Swapping antibody residues at the surface of a GIY-YIG protein

The target was a GIY-YIG domain-containing protein from Bacillota. Its site combined a strand, nearby loops and a helical surface, with charged side chains scattered among hydrophobic ones. The binder was an antibody Fv of 224 residues.

Target sequence: MKQEGHSPKGTPFYCCQEFIYRKGRISMNYTYILTCADGTFYCGWTNDLDKRLKVHNQGKGAKYTKPRRPVVLSYYEAFETKQEAMSREYAIKHMSRAEKEHLIKKTGFQRTS

Starting design: VH: EVQLQQSGAELVKPGASVKLSCTASGFSTISYYLHWVKQRPEKGLEWIGRIVPYNGDTKYDPKFQDKATITADTSSNTAYLQLSSLTSEDTAVYYCAGQDGSSLDYWGQGTTLTVSS VL: DIQMTQSPASLSASVGETVTITCRASGNIDKWLAWYQQKQGKSPQLLVYNANSLEDGVPSRFSGSGSGTQYSLKINSLQPEDFGSYYCQHNLGGRFTFGGGTKLEIK

Modelled complex:
Amino acid sequence: MKQEGHSPKGTPFYCCQEFIYRKGRISMNYTYILTCADGTFYCGWTNDLDKRLKVHNQGKGAKYTKPRRPVVLSYYEAFETKQEAMSREYAIKHMSRAEKEHLIKKTGFQRTS
Amino acid sequence: EVQLQQSGAELVKPGASVKLSCTASGFSTISYYLHWVKQRPEKGLEWIGRIVPYNGDTKYDPKFQDKATITADTSSNTAYLQLSSLTSEDTAVYYCAGQDGSSLDYWGQGTTLTVSS
Amino acid sequence: DIQMTQSPASLSASVGETVTITCRASGNIDKWLAWYQQKQGKSPQLLVYNANSLEDGVPSRFSGSGSGTQYSLKINSLQPEDFGSYYCQHNLGGRFTFGGGTKLEIK
Repeated sequence: MKQEGHSPKGTPFYCCQEFIYRKGRISMNYTYILTCADGTFYCGWTNDLDKRLKVHNQGKGAKYTKPRRPVVLSYYEAFETKQEAMSREYAIKHMSRAEKEHLIKKTGFQRTS
Repeated sequence: EVQLQQSGAELVKPGASVKLSCTASGFSTISYYLHWVKQRPEKGLEWIGRIVPYNGDTKYDPKFQDKATITADTSSNTAYLQLSSLTSEDTAVYYCAGQDGSSLDYWGQGTTLTVSS
Repeated sequence: DIQMTQSPASLSASVGETVTITCRASGNIDKWLAWYQQKQGKSPQLLVYNANSLEDGVPSRFSGSGSGTQYSLKINSLQPEDFGSYYCQHNLGGRFTFGGGTKLEIK
């Protein structure tokens, strides 16, 4: 599977989009926080942020997010391995709401619409 | 308030090992990662690695993979840096740092290690 | 691994001048870059995170900018307390790689 990982932005990450792609390129793995329409948070991990955000907003992402659409990407981190992203997901899921709010504020990340 | 308190200066002989410590207060071992950073005299900062305290997972810069071992004791909120087979190249100040989000927001005072014959 | 090239290595400037320090990454780091100040004999301190977000308590004369592979730290109207060393650092992929540093000295 491969390929193409991205940040929200302004400009998407380029990724596995690339033809040089068979030469040991390491796919990035992301841990993310979504802000749901009801103001609650959902934390997950993925190897393709743009695709995952679309799947959540199509109602096919998770049982939690389906009735709470639209969802907005509010935070993410990138890792070389999925084990790292899953470990961070575990850490974030155990944070209080205040800790998650601090994390989101601290990164300065913004979703543009 | 997050504070990182490091162990005192060390003077050791080449070939020995040393274990430096960093004790955190106001720091959640679930929420935050601890990092170690090396600074040789009149040199820049070098990232050694970090530990995820709640599960012990580590990641190292390849340069330090065979030199450094990072561990943590969550019951005492203390992280450790063990350096093996010491040489004069290991003489430096070693900082511990606390990750908050995507940056190293909290820094210990540094521990000076001198490796001298 | 993404390497950081920081320039200049040293810089002399007078109080009141404006200076710019740059970091170039060997690959796109998508604004996952921080700037640190280290005064002589002291621990580093965070100035800027996520390329352009100022840490609380940092004077507004500091600003970060950039995207992709090119990033800058600008210091307007230098003050005596601004002299010291400055480091950029990326954290993409869970690695925290520092640039080589810039020593900012009084002219």

All structures were computed, and every statement about binding rests on a prediction for the interface, not on a measurement. H: and L: mark the binder's heavy and light chains, and residues without a prefix belong to the target. Numbering runs sequentially along each chain, not by an antibody scheme. Each design was made from the current lead, initially the starting Fv, and compared with it.

1. H:S31→H/L:G93→Y. The CDR-H1 serine lay against M95 and hydrogen-bonded to R88 through its backbone, while the CDR-L3 glycine shared a backbone hydrogen bond with A78. Predicted binding was unchanged, and neither swap was kept. Histidine still met M95 but lost the R88 bond; tyrosine preserved the A78 bond and added packing against M28 and A78. The gain and loss may have cancelled, or both may have mattered little.

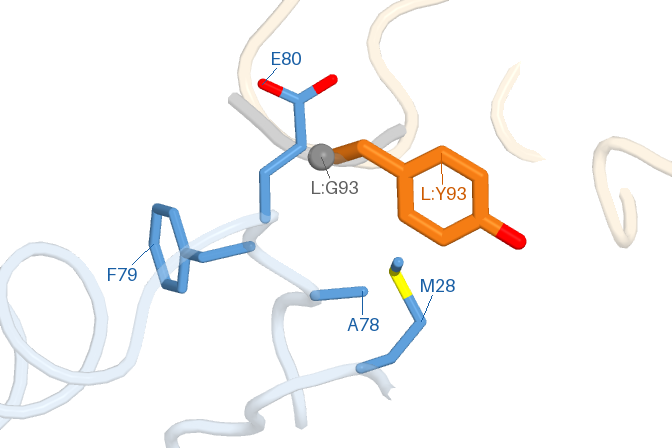
L:G93→Y, with the old residue in gray, the new one in orange, and target residues M28, A78, F79 and E80 in blue. Throughout, dashed lines are the polar contacts of just the one model drawn; the text goes by what most predictions agree on, which may be fewer bonds.

2. L:L92→M. This CDR-L3 leucine rested against M28. The design ranked about level with the current lead, so leucine stayed. Methionine only grazed M28 and A78, which suggests that close packing here contributed little.

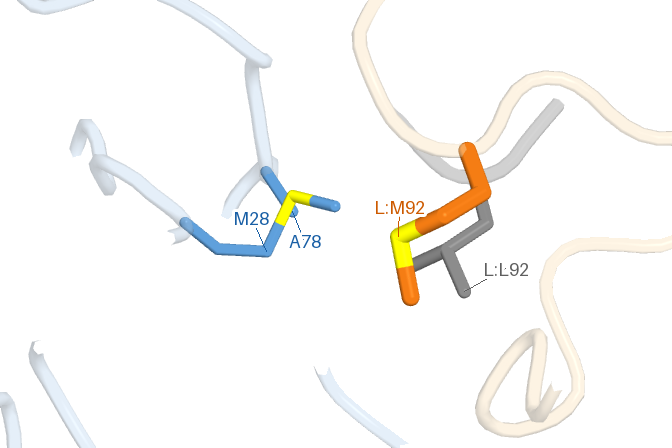
L:L92→M with target residues M28 and A78.

3. H:S31→A/H:Y54→L. The serine contacted R88 and M95, and the CDR-H2 tyrosine hydrogen-bonded to S87 while leaning on Y90 and A91. Computed binding held steady, and the pair was set aside. Alanine kept the serine's contacts, as a backbone bond needs no hydroxyl. Leucine retained the packing without the S87 bonds, and H:D100 settled against H102. The tyrosine's hydrogen bonds appeared dispensable.

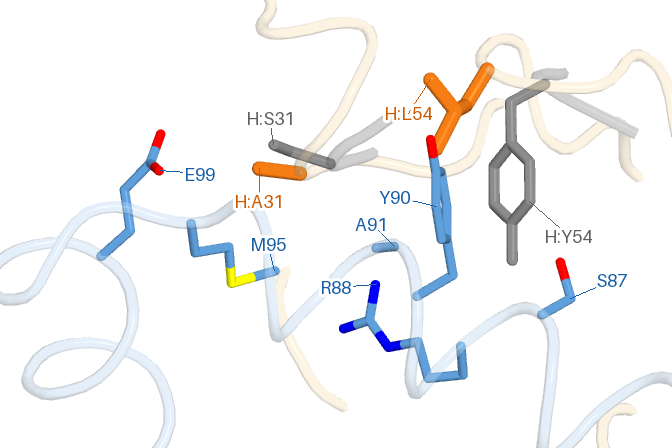
H:S31→A/H:Y54→L with target residues S87, R88, Y90, A91 and M95.

4. H:Y54→F/H:S103→V. This removed the hydroxyl from the tyrosine beside S87, Y90 and A91, and replaced a CDR-H3 serine that brushed K106. The ranking hardly moved, leaving the current lead in place. Phenylalanine stayed against Y90 and A91 without bonding to S87, and valine remained marginal. Elsewhere, L:D30 lost its bond to Y76 and L:R95 its packing against E80. Hydrophobic contact again seemed sufficient at H:54.

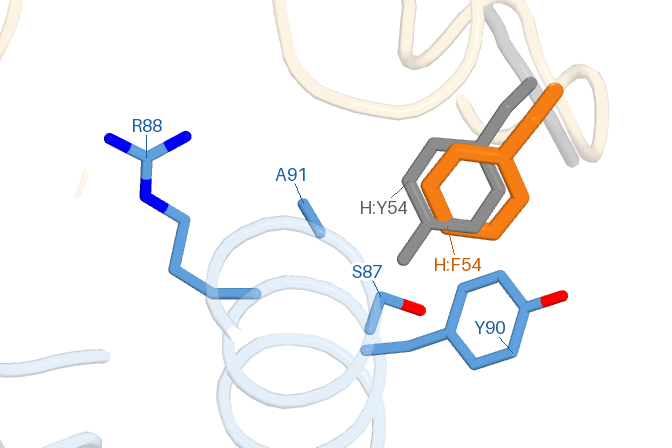
H:Y54→F with target residues S87, R88, Y90 and A91.

5. H:S31→T/H:G101→A. The serine met R88 and M95, while the CDR-H3 glycine made only faint contact with Y75, E77, R88 and L103. Predicted binding was improved, and this became the current lead. Threonine kept M95 but gave up the R88 bond. Alanine bonded to R88 through its own backbone and nestled against K106 and T107, and H:D100 gained packing against H102. The alanine's methyl may have filled space and steadied the loop, though neither swap was tested alone.

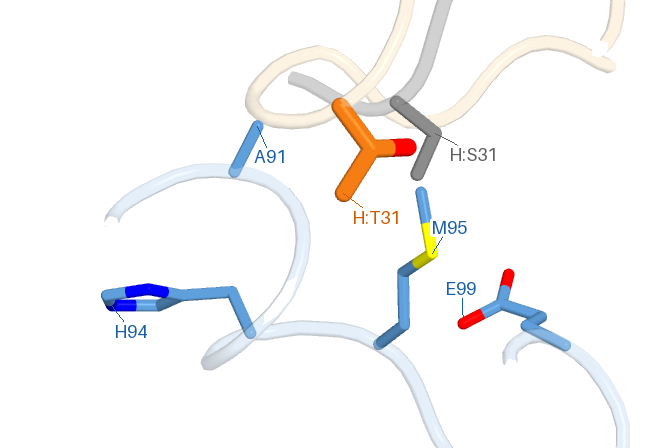
H:S31→T with target residues A91, H94, M95 and E99.

6. H:Y54→W/H:Q99→D. The tyrosine bonded to the S87 backbone and lay against Y90; the CDR-H3 glutamine skimmed E77 and R88. The design ranked far worse and was dropped. No reliable bound arrangement emerged, so contacts could not explain the loss. Tryptophan may have been too bulky, or aspartate unwelcome near the acidic E77, but both ideas are guesses.

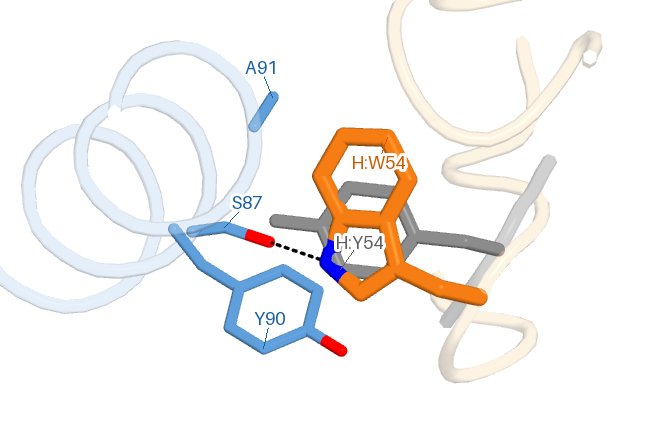
H:Y54→W with target residues S87, Y90 and A91.

7. H:V52→L. This CDR-H2 valine had no consistent contact with the target. Computed binding went up, and the swap joined the current lead. Leucine, longer by one carbon, reached S87 and A91. H:D100 also gained a salt bridge to K106, while H:Y54 lost its bond to the S87 backbone and L:N50 its packing against T107. The likely benefit was that leucine covered a patch of helix left accessible by two small side chains.

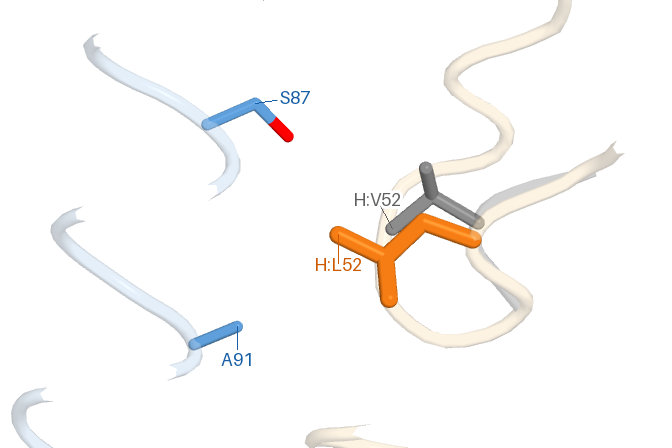
H:V52→L with target residues S87 and A91.

8. H:S103→N/L:R95→D. The serine lightly touched K106, whereas the CDR-L3 arginine lay along E80 and formed a salt bridge with it. The pair was computed to be unfavorable and was not kept. Asparagine found no lasting partner, and aspartate placed a negative charge beside E80, although L:G93 gained a backbone bond to that residue. Turning attraction into repulsion was the probable cost, with the asparagine's share unknown.

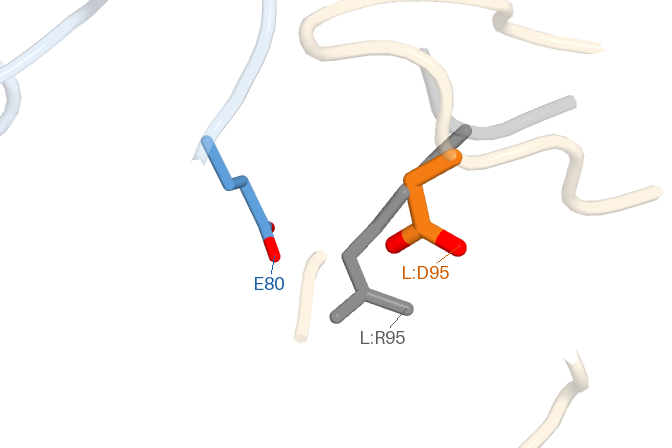
L:R95→D with target residue E80.

9. L:D30→N/L:L92→V. In the current lead, the CDR-L1 aspartate only grazed Y76, and the leucine sat against M28. Predicted binding was essentially the same, so both original residues remained. Asparagine made no persistent contact, and the shorter valine scarcely reached M28. As with methionine at L:92, loosening this contact seemed to cost little.

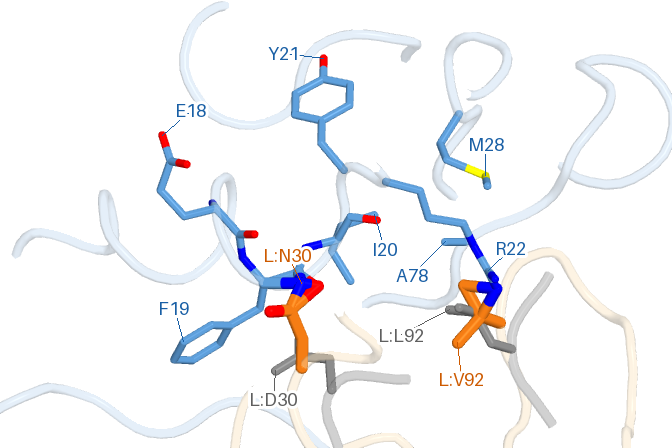
L:D30→N/L:L92→V with target residues E18 through R22, M28 and A78.

10. H:Y32→N. This CDR-H1 tyrosine had only a glancing contact with E99. The swap was computed to be neutral, and the current lead stood. Asparagine brushed R88 and M95, and H:A101 picked up contact with Y75. The aromatic ring apparently supplied little to the interface.

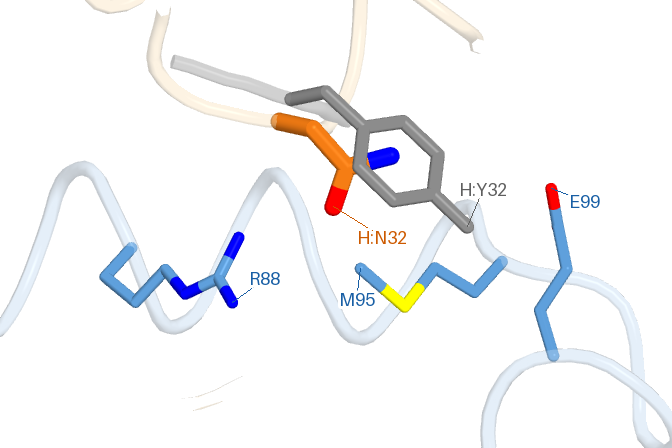
H:Y32→N with target residues R88, M95 and E99.

11. H:Y54→E/L:R95→N. The tyrosine now both rested against Y90 and hydrogen-bonded to it, and the arginine paired with E80. Predicted binding was sharply reduced, and the design was discarded. Glutamate still touched Y90 and bonded to H94, but H:T31 lost its packing against H94. Asparagine offered E80 a hydrogen bond in place of the salt bridge. Putting a charge on a largely hydrophobic patch and removing an ion pair could both have hurt, despite the new bonds.

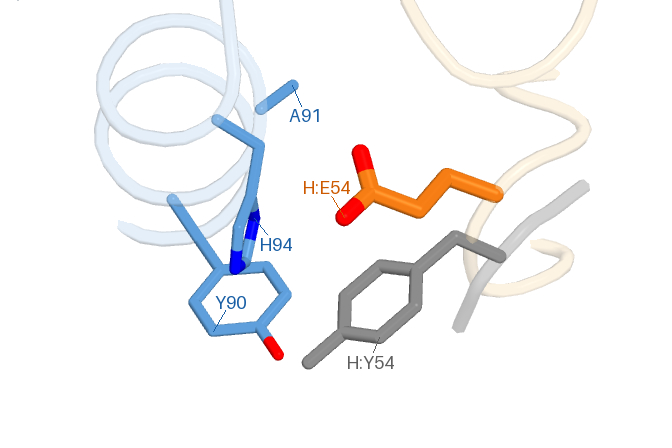
H:Y54→E with target residues Y90, A91 and H94.

12. H:Y33→L/H:D105→S. The CDR-H1 tyrosine lay against R88, and the CDR-H3 aspartate formed a salt bridge with K106. This design ranked worse and went no further. Leucine still met R88 and serine hydrogen-bonded to K106, while packing was lost between H:T31 and H94 and between L:R95 and E80. An aromatic ring suits arginine's flat cationic group, and a carboxylate suits lysine, so either replacement may have been a poorer match.

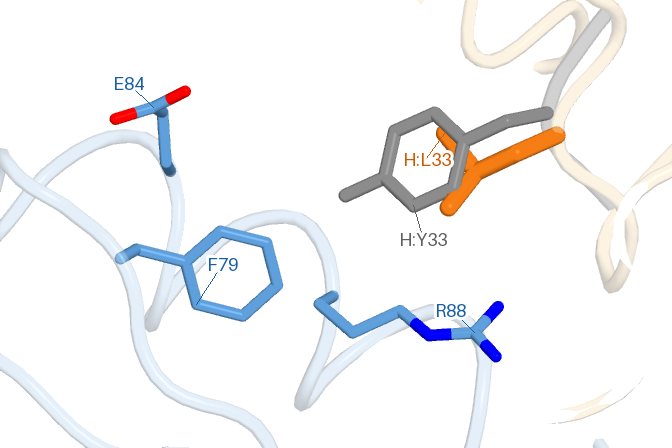
H:Y33→L with target residues F79, E84 and R88.

13. H:Y33→Q/L:G94→I. The tyrosine's partner was R88, and the CDR-L3 glycine just reached A78 and F79. Computed binding went down steeply, so neither swap was retained. The complex could not be modelled with confidence, leaving no new contacts to interpret. Loss of the ring could have contributed, as could a branched side chain where the loop may have needed glycine's small size or flexibility.

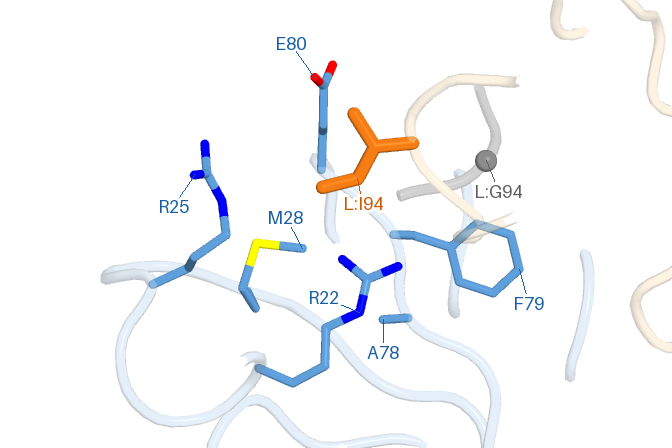
L:G94→I with target residues including M28, A78, F79 and E80.

14. H:D57→N. This CDR-H2 aspartate sat against S87 and hydrogen-bonded to it. The swap was predicted to diminish binding, and aspartate stayed. Asparagine made only faint contact with E84 and S87, and the Fv shifted on the target. The two side chains are similar in size, so the carboxylate was probably the better acceptor for the serine hydroxyl.

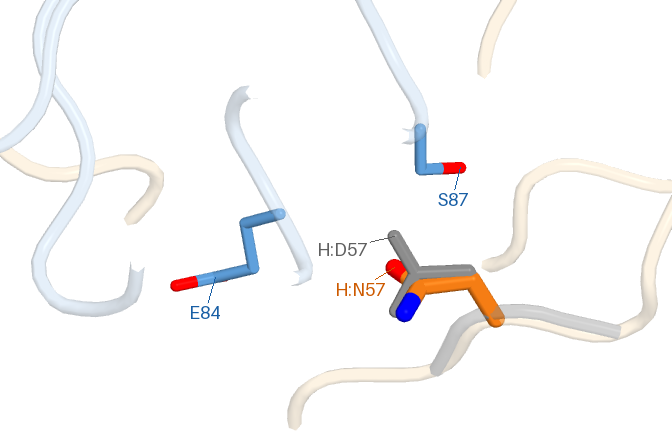
H:D57→N with target residues E84 and S87.

15. L:R95→L. The arginine provided both packing and a salt bridge at E80. Predicted binding was reduced, and the swap was rejected. Leucine preserved the packing but could not pair with the charge, and the acidic L:D1 now lay close to E80. As a lone swap, this gave the clearest indication that positive charge mattered at L:95.

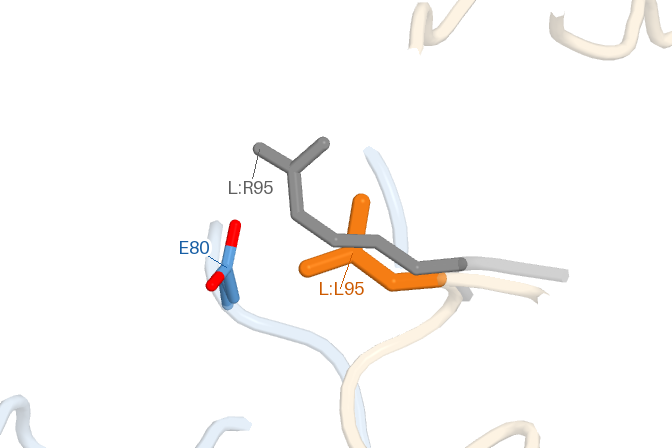
L:R95→L with target residue E80.

16. H:D57→F/L:W32→G. The aspartate bonded to S87, while the CDR-L1 tryptophan covered Y76 and E77 on the strand. The result ranked far below the current lead and was dropped. In a shifted pose, phenylalanine lay against Q83, glycine had no stable contact, and H:T31 lost its packing against H94. Giving up a polar anchor and a broad aromatic surface probably explained the fall, but their shares could not be separated.

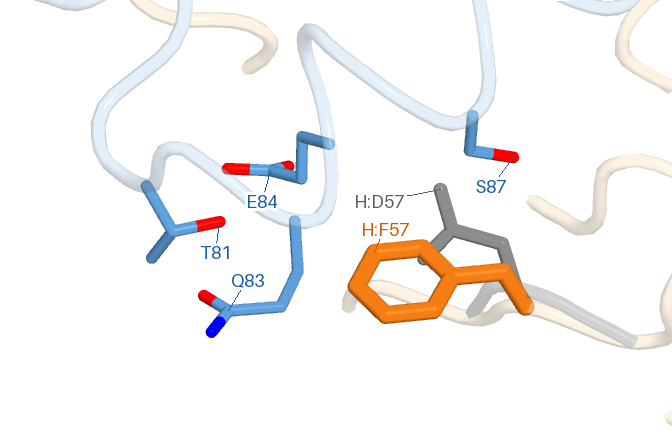
H:D57→F, with the old binder overlaid on the new pose, and target residues T81, Q83, E84 and S87.

17. H:Y32→N/H:Y54→I. The first tyrosine skimmed E99, and the second both leaned on and bonded to Y90. Together the swaps were predicted to boost binding, and both entered the current lead. The pose shifted, with isoleucine fitting against Y90, A91 and H94 and asparagine only brushing R88 and M95. Since H:Y32→N alone had been neutral on the same background, the compact, branched isoleucine was the likelier cause, although the two may have cooperated.

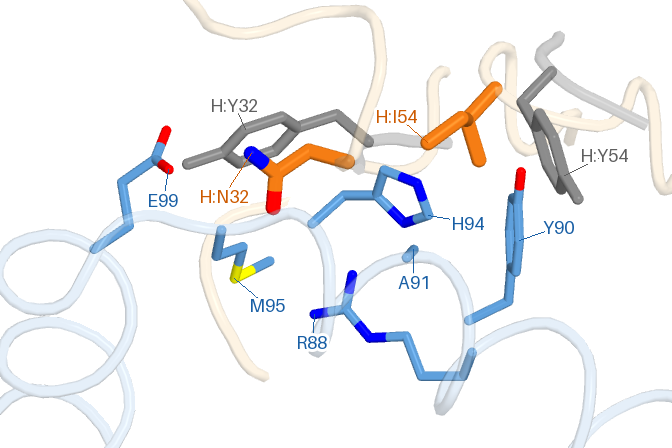
H:Y32→N/H:Y54→I with target residues R88, Y90, A91, H94, M95 and E99.

Design 17 was the best overall. It ranked far better than the starting Fv, and its interface was predicted with confidence. It carried H:S31→T/H:Y32→N/H:V52→L/H:Y54→I/H:G101→A, with the light chain unaltered.

Final design: VH: EVQLQQSGAELVKPGASVKLSCTASGFSTITNYLHWVKQRPEKGLEWIGRILPINGDTKYDPKFQDKATITADTSSNTAYLQLSSLTSEDTAVYYCAGQDASSLDYWGQGTTLTVSS VL: DIQMTQSPASLSASVGETVTITCRASGNIDKWLAWYQQKQGKSPQLLVYNANSLEDGVPSRFSGSGSGTQYSLKINSLQPEDFGSYYCQHNLGGRFTFGGGTKLEIK

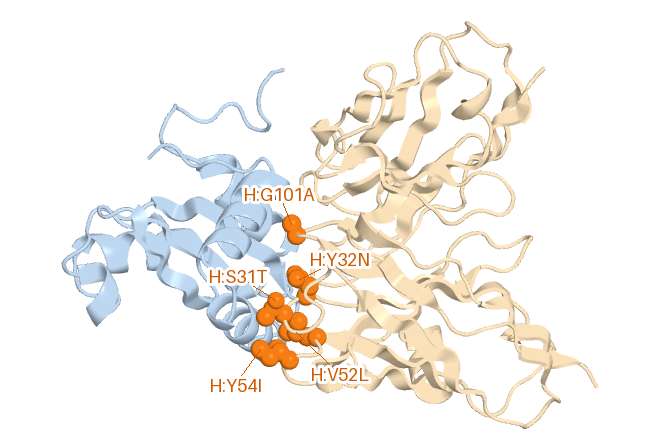
The whole final complex, with the target in pale blue, the binder in pale orange, and side chains that differ from the start as orange spheres.

For this target, the predictions favored medium-sized aliphatic side chains against the helical face formed by S87, Y90, A91 and H94, supplied here by H:L52 and H:I54. Leucine and phenylalanine at H:54 appeared only in neutral designs, so shape probably counted as well as hydrophobicity. The small residues H:T31, against A91, H94 and M95, and H:A101, against K106, were favorable as a pair.

Around that packing, the predictions favored matched polar partners, most clearly arginine at L:95 for E80 and aspartate at H:57 for S87. Paired swaps gave weaker support for aromatics at H:33 beside R88 and at L:32 beside Y76, and for an acid at H:105 facing K106. The final model also paired H:R50 with E84, H:K59 with E80 and E84, and L:E55 with K106, though those positions were never varied. L:30, L:92 and H:32 tolerated the replacements tried.

The predictions argued against removing the charge at L:95 or H:57, even with a replacement as similar as asparagine for aspartate. Tryptophan or glutamate at H:54, aspartate at H:99, glutamine at H:33, isoleucine at L:94 and glycine at L:32 also deserve caution: each appeared in a design with much lower predicted binding, though always alongside another swap.